User: Which surface does this antibody Fv cover on its target, large ribosomal subunit protein bL20 from Coxiella burnetii?

Target: MPRVKRGVTARARHKKVLTKAKGYYGARSRVFRVAKQAVIKAAQYAYRDRKQRKRQFRALWIVRINAAAREHGLSYSRLINGLMKASVAIDRKNLAELAVYDKAAFGKLAEKAKQALGG

Starting design: VH: EVQLVESGAEVKKPGSSVKVSCKASGYNFNSYALHWVRQAPGQGLEWMGGILAIVETAYYAQKFQGRVTITADESTSTAYMELSSLRSEDTAVYYCARVYSGEHTALDVWGQGTTVTVSS VL: QSALTQPASVSGSLGQSVTISCTGTSSNIGAYDVVSWYQQHPGKAPNLMIYENNRMSGVSNRFSGSKSGNTASLTISGLQAEDEADYYCSSKAFFMEFVFGGGTKLTVL

In silico complex, binder last:
């Protein structure tokens, strides 16, 4: 998850609020009221950026899981459905990490999924 | 109603081993990772390792590699942590904890803790 | 890429707000990993309070979490005597691994 309280360029300045928004729009420093609005804008950008990065990581997780599942004769969808039928509570992030860093454990999960689907 | 109940306190001599049990109830034991965390007197929390029982694969903190063995018995819904070659600095409370469902990045259910005292 | 740094202690008066920091690296907190906060009263097991920016069920809305860059923060508003405890942050470091901060003792004056 990205962290953020950052702004835009051009900068310059500035005081408690602008310092906390370092890397944000520093050149806009002036009266308290303007600085307050800049902090609000930075918070909105931070929220959006975290949300966008979450989607990007999920897509990568799915690609990794699908590639590993194909090595075991399963599509991503069939792997997920089989794991659900086997009542396995593993999230996509950890499943993707198994696919990359512990292929033996991933293979055991794929086997459990196949058994739940075929059984 | 999810519960983790650990075995009782232990007093051990240096050089021996201890095996702490953690019995789970109220959920599908095989489907969740379970971790071990210890806390020496007056000290912070220290992760030791964990196990994903359905694939029978355990993972260990490097500090404890070679001294800790984590296992699970699906038939009794019980996890075990065995720490060998005990030293006085291994005196601590040993907790088992279950991952929060969905993300596997937080520990939402904890055992009551098992005090292990290592003394001459 | 390893230790999470917390202040050893913080204090505040009844009714005030305090913030506990947890500083890591770009490889843990900065790498979009979820930061969790645990409360521990003496003699008891840790209790998960915050997962990412979400409060666990039954946790007072006086507790809130936030994250910016490599630093996570726990803010406790309207301090009450019962808030006096040790607080730990944690983050996932690498597959299945957890990293805990050193802990912060909160004293309510």
């Amino acid at each position: 998850m990205p962290r953020v309280k950052r702004g835009v360029t051009a900068r310059a300045r500035h005081k408690k609020v602008l310092t906390k928004a370092k890397g944000y729009y520093g050149a806009r420093s002036r009266v308290f009221r303007v600085a307050k609005q800049a902090v609000i804008k930075a918070a909105q950008y931070a929220y959006r950026d975290r949300k966008q990065r979450k989607r990007q990581f999920r897509a990568l997780w799915i690609v990794r899981i699908n590639a590993a599942a194909r090595e075991h004769g399963l599509s991503y969808s069939r792997l997920i459905n089989g794991l659900m039928k086997a009542s396995v509570a593993i999230d996509r992030k950890n499943l993707a990490e198994l696919a990359v860093y512990d292929k033996a454990a991933f293979g055991k999960l794929a086997e459990k999924a196949k058994q739940a689907l075929g059984g | 109603e999810v519960q983790l109940v650990e075995s009782g306190a232990e007093v051990k001599k240096p050089g021996s081993s201890v095996k702490v049990s953690c019995k789970a109830s109220g959920y599908n034991f095989n489907s969740y990772a379970l971790h071990w965390v210890r806390q020496a007197p007056g000290q912070g929390l220290e992760w030791m390792g964990g196990i994903l029982a359905i694939v029978e694969t355990a993972y260990y903190a490097q500090k404890f590699q070679g001294r800790v063995t984590i296992t699970a018995d699906e038939s009794t819904s019980t996890a075990y942590m065995e720490l060998s070659s005990l030293r006085s600095e291994d005196t601590a409370v040993y907790y088992c904890a279950r991952v929060y469902s969905g993300e596997h990045t937080a520990l939402d259910v904890w055992g009551q803790g098992t005090t292990v005292t290592v003394s001459s | 890429q390893s230790a999470l740094t917390q202040p050893a202690s913080v204090s505040g008066s009844l009714g005030q707000s305090v913030t506990i920091s947890c500083t890591g690296t770009s490889s843990n907190i900065g790498a979009y990993d979820v930061v969790s906060w645990y409360q521990q009263h003496p003699g008891k097991a840790p209790n998960l309070m915050i997962y990412e920016n979400n409060r666990m069920s039954g946790v007072s809305n006086r507790f809130s979490g936030s994250k910016s860059g490599n630093t996570a923060s726990l803010t406790i508003s309207g301090l009450q005597a019962e808030d006096e405890a040790d607080y730990y942050c944690s983050s996932k470091a690498f597959f299945m691994e957890f990293v805990f901060g050193g802990g912060t003792k909160l004293t309510v004056l």

Reply: It mainly covers the loops and helices from Ser87 to Lys112, where hydrophobic side chains lie among charged ones. All structures and outcomes here are computed, not measured. Binder residues carry HC or LC for heavy or light chain, and unprefixed residues are the target's. Numbering is sequential along each chain. Each candidate is built on and compared with the template, the best design so far.

User: What does isoleucine in place of HC Val55 do?

Reply: Predicted affinity is higher, and this becomes the template. Both side chains rest against Ala105, Lys108 and Leu109, though the pose shifts and a backbone hydrogen bond to Lys108 disappears. The larger isoleucine may fill this helical surface better.

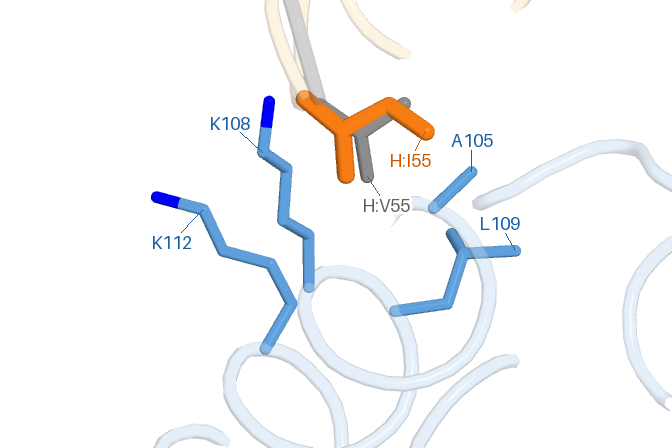
Isoleucine (orange) in place of HC Val55 (gray, overlaid on the new pose), with target Ala105, Lys108 and Leu109 in blue. Throughout, dashed lines are the polar contacts of just the one model drawn; only those that persist from model to model count as bonds in the text.

User: And isoleucine in place of LC Tyr32?

Reply: Predicted affinity is about the same, so the template stays. The pose shifts, trading this position's contact with Lys93 for Phe57 and Trp61, apparently an even exchange.

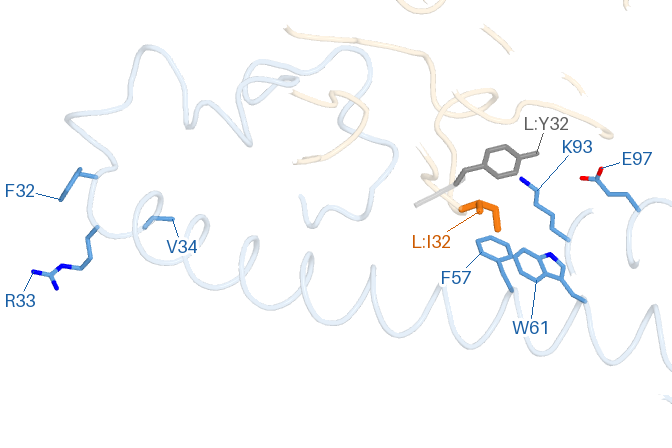
Isoleucine in place of LC Tyr32, with Phe57, Trp61 and Lys93.

User: What about tyrosine in place of HC Leu52, with asparagine in place of HC His104?

Reply: The pair leaves predicted affinity level and is dropped. In a different pose, tyrosine reaches Ile90 where leucine had no stable partner. Asparagine, like histidine, only grazes Asp91.

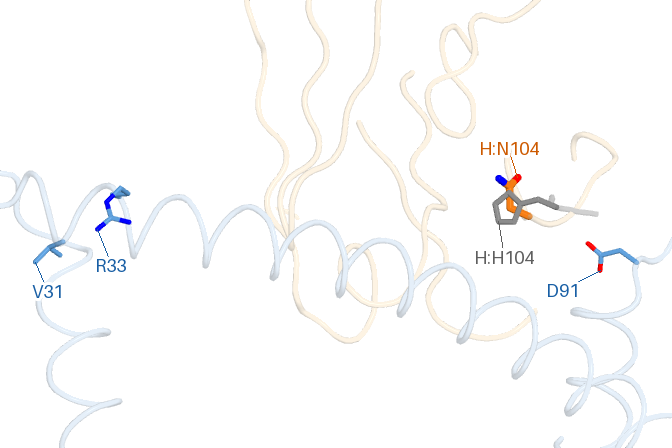
Asparagine in place of HC His104, with Val31, Arg33 and Asp91.

User: Phenylalanine in place of LC Val34, and glutamine in place of LC Glu52?

Reply: Predicted affinity hardly moves, and neither is kept. The binder sits differently, with phenylalanine against Lys93, which valine did not engage. Glutamine loses the glutamate's faint contact with Lys54.

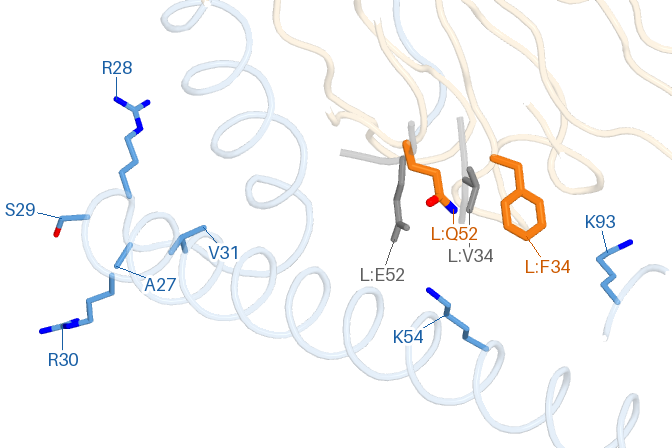
Phenylalanine in place of LC Val34 and glutamine in place of LC Glu52, with Lys54 and Lys93.

User: Phenylalanine in place of LC Arg55?

Reply: The template stands, as predicted affinity is similar. Neither side chain holds the target steadily. A shifted pose adds contacts from HC Tyr59 to Asp102 and HC Ser101 to Ala89, without evident benefit.

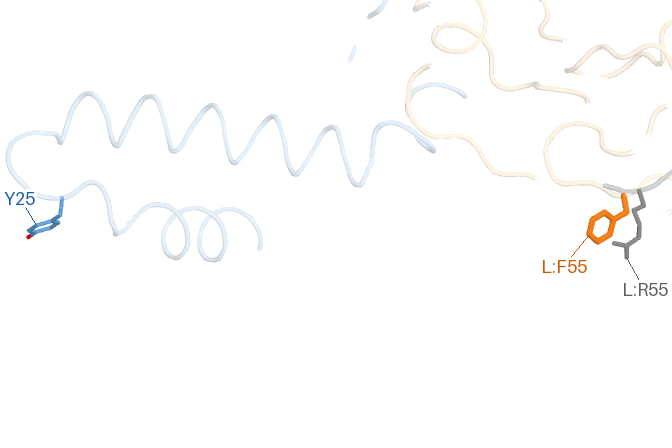
Phenylalanine in place of LC Arg55, with Tyr25.

User: How about glutamate in place of LC Lys92, plus glycine in place of LC Phe94?

Reply: Predicted affinity is far lower, so the candidate is discarded. In the template, the lysine hydrogen-bonds to Asn94 and forms a salt bridge with Glu97, despite nearby Lys93, while the phenylalanine lies against Glu97 and Tyr101. No reliable pose emerges for the candidate. Glutamate may repel Glu97, and glycine removes a ring, but this pair cannot separate those effects.

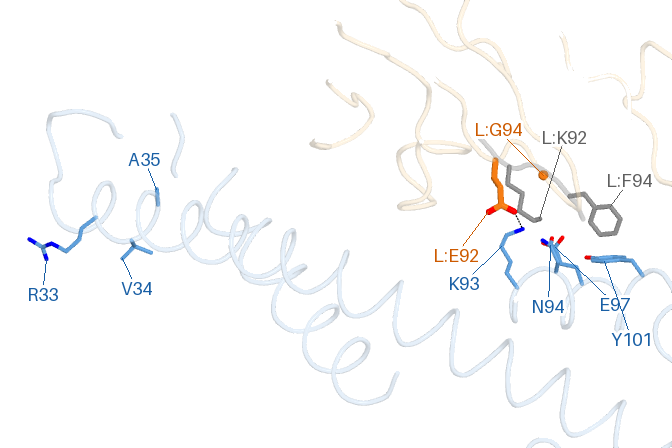
Glutamate in place of LC Lys92 and glycine in place of LC Phe94, with Asn94, Glu97 and Tyr101.

User: Asparagine in place of LC Asp33, with isoleucine in place of LC Phe95?

Reply: Predicted affinity is slightly higher, and both enter the template. The aspartate only brushed Lys54, whereas asparagine leans on Lys93 and hydrogen-bonds to it. Isoleucine keeps the Leu98 contact and backbone hydrogen bond to Glu97, but gives up packing against Asn94 and Glu97. As the pose shifts, HC Thr105 bonds to Asp91, and LC Tyr32 moves from Lys93 to Arg53 and Lys54. Either mutation could supply the small gain.

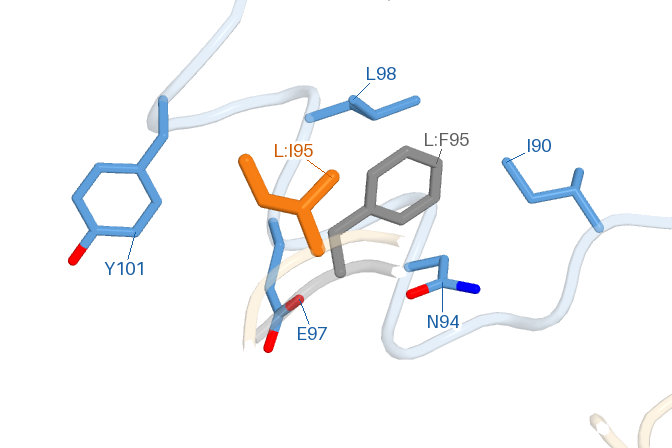
Isoleucine in place of LC Phe95, with Asn94, Glu97 and Leu98.

User: Glycine in place of HC Ser101?

Reply: That gives slightly lower predicted affinity, so serine stays. Both only skim Ala89, but the bond from HC Thr105 to Asp91 is lost and LC Tyr32 changes partners. Glycine may loosen the heavy-chain loop.

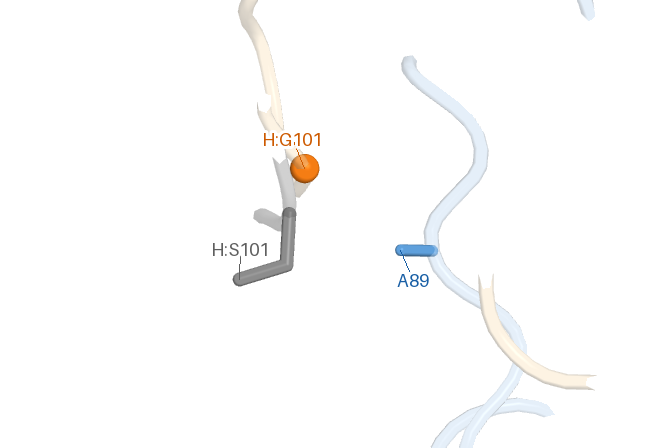
Glycine in place of HC Ser101, with Ala89.

User: Aspartate in place of LC Gly30?

Reply: Predicted affinity is essentially unchanged, and glycine remains. Its marginal contact with Arg53 goes, and aspartate finds no lasting partner. Gains and losses elsewhere seem to cancel.

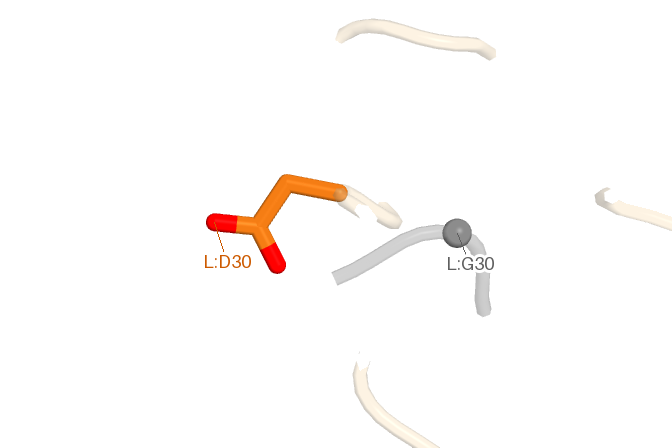
Aspartate in place of LC Gly30, with the old binder overlaid on the new pose and no target residue close enough to draw.

User: Leucine in place of HC Tyr32, with methionine in place of LC Gly30?

Reply: This candidate roughly matches the template in predicted affinity and is set aside. Leucine preserves the contact with Ala89, suggesting a ring is unnecessary there, while methionine engages nothing consistently. HC His104 gains contacts with Ala89 and Ile90, but others vanish, including a salt bridge from HC Glu103 to Arg92.

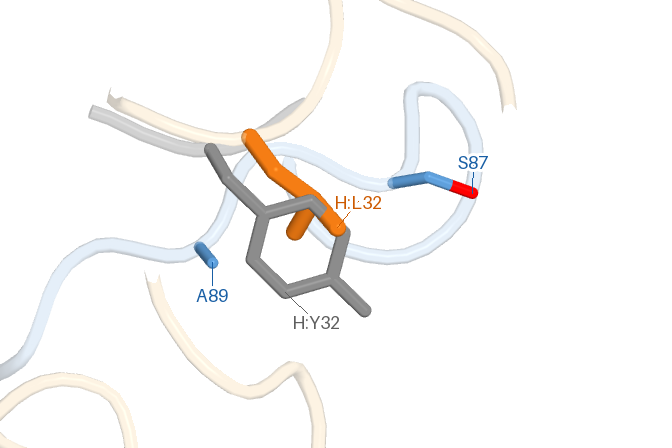
Leucine in place of HC Tyr32, with Ser87 and Ala89.

User: What happens with tyrosine in place of HC Ile54?

Reply: Higher predicted affinity makes this the template. Isoleucine touched Val88 and Lys112, whereas tyrosine spans Val88 and Leu109. Its broad ring probably covers this hydrophobic patch more fully. Elsewhere, LC Lys92 no longer crowds the like-charged Lys93, though HC Glu103 loses its bridge to Arg92.

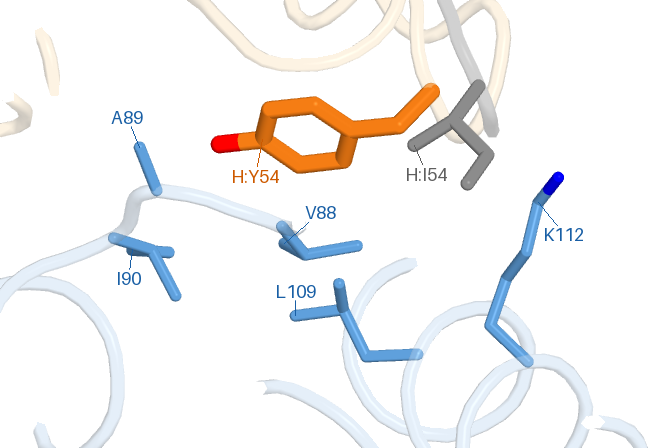
Tyrosine in place of HC Ile54, with Val88, Leu109 and Lys112.

User: And glycine in place of LC Phe94 by itself?

Reply: Predicted affinity holds about steady, and the template is retained. Packing against Tyr101 is lost and glycine scarcely reaches Glu97, but new contacts from HC Tyr54 to Lys112 and HC Thr57 to Lys108 may compensate. This points to the charge reversal at LC Lys92 as the likelier cause of the earlier drop, although the templates differ.

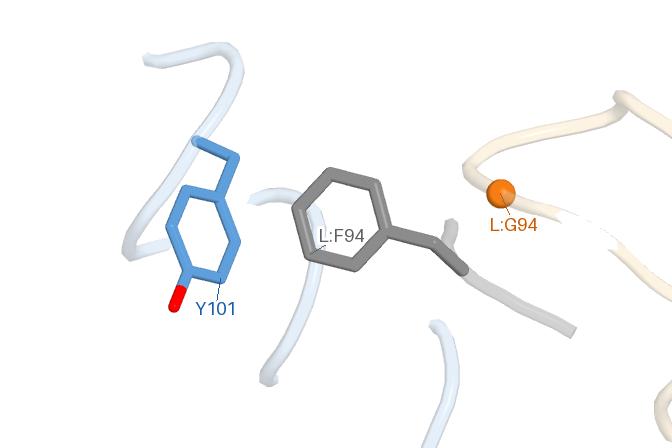
Glycine in place of LC Phe94, with Tyr101.

User: Glutamate in place of HC Tyr54, with arginine in place of HC Tyr59?

Reply: Together they give far lower predicted affinity, and neither is carried forward. In the template, HC Tyr54 covers Val88 and Leu109, and HC Tyr59 hydrogen-bonds to Asp102. The candidate cannot be placed with confidence. Burying a charge on a hydrophobic patch is plausibly costly, but arginine may also contribute.

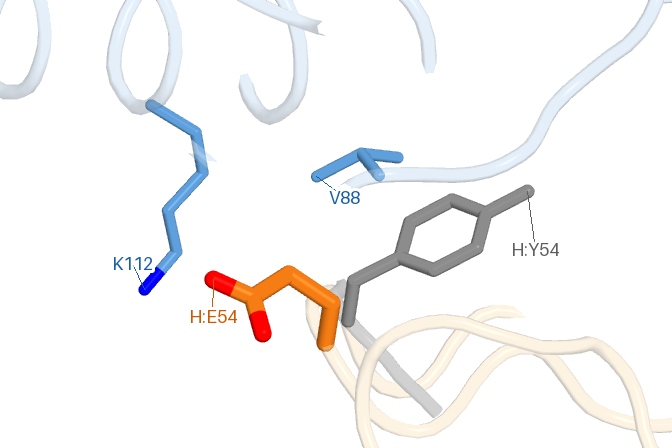
Glutamate in place of HC Tyr54, with Val88 and Lys112 and the old binder overlaid on the new pose.

User: Leucine in place of HC His104, with aspartate in place of LC Val34?

Reply: Predicted affinity is far higher, and both join the template. Histidine only grazed Asp91, while leucine settles against Asn94. Aspartate forms a salt bridge with Lys93 where valine had no steady contact. Hydrogen bonds also appear from the HC Tyr54 backbone to Lys112 and from HC Thr57 to Lys108, although HC Glu103 nears the like-charged Asp91. Earlier pairs containing asparagine or phenylalanine at these respective positions made no difference, so nonpolar packing and charge pairing may matter, but neither mutation is isolated.

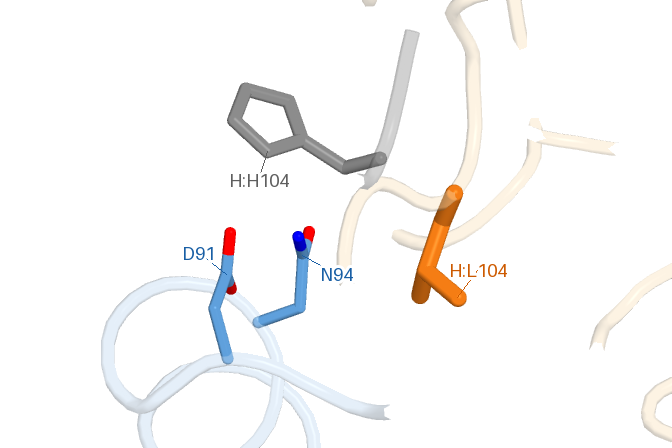
Leucine in place of HC His104, with Asp91 and Asn94.

User: Which design ranks best overall?

Reply: That candidate does, with predicted affinity far higher than the start's. It carries HC Tyr54, HC Ile55, HC Leu104, LC Asn33, LC Asp34 and LC Ile95.

Its sequence: VH: EVQLVESGAEVKKPGSSVKVSCKASGYNFNSYALHWVRQAPGQGLEWMGGILAYIETAYYAQKFQGRVTITADESTSTAYMELSSLRSEDTAVYYCARVYSGELTALDVWGQGTTVTVSS VL: QSALTQPASVSGSLGQSVTISCTGTSSNIGAYNDVSWYQQHPGKAPNLMIYENNRMSGVSNRFSGSKSGNTASLTISGLQAEDEADYYCSSKAFIMEFVFGGGTKLTVL

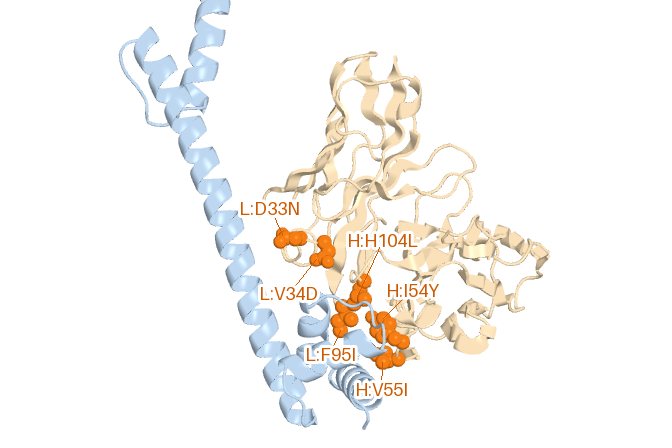
The whole final complex, with the target pale blue, the binder pale orange and side chains that differ from the start as orange spheres.

User: What does this target want from a binder?

Reply: The predictions most clearly favor generous hydrophobic coverage of Val88, Ala105 and Leu109, through aromatic HC Tyr54 and aliphatic HC Ile55. They also favor complementary charges, with LC Asp34 facing Lys93 and LC Lys92 facing Glu97, alongside nonpolar HC Leu104 against Asn94, though that evidence comes from paired mutations. HC Ser31 and HC Tyr59 add modelled hydrogen bonds, and LC Ile95 covers Leu98 and Tyr101. The rings of HC Tyr32, LC Tyr32 and LC Phe94 appear replaceable.

The predictions argue against charging HC positions 54 and 59 together, probably against an acid at LC position 92, and mildly against glycine at HC position 101.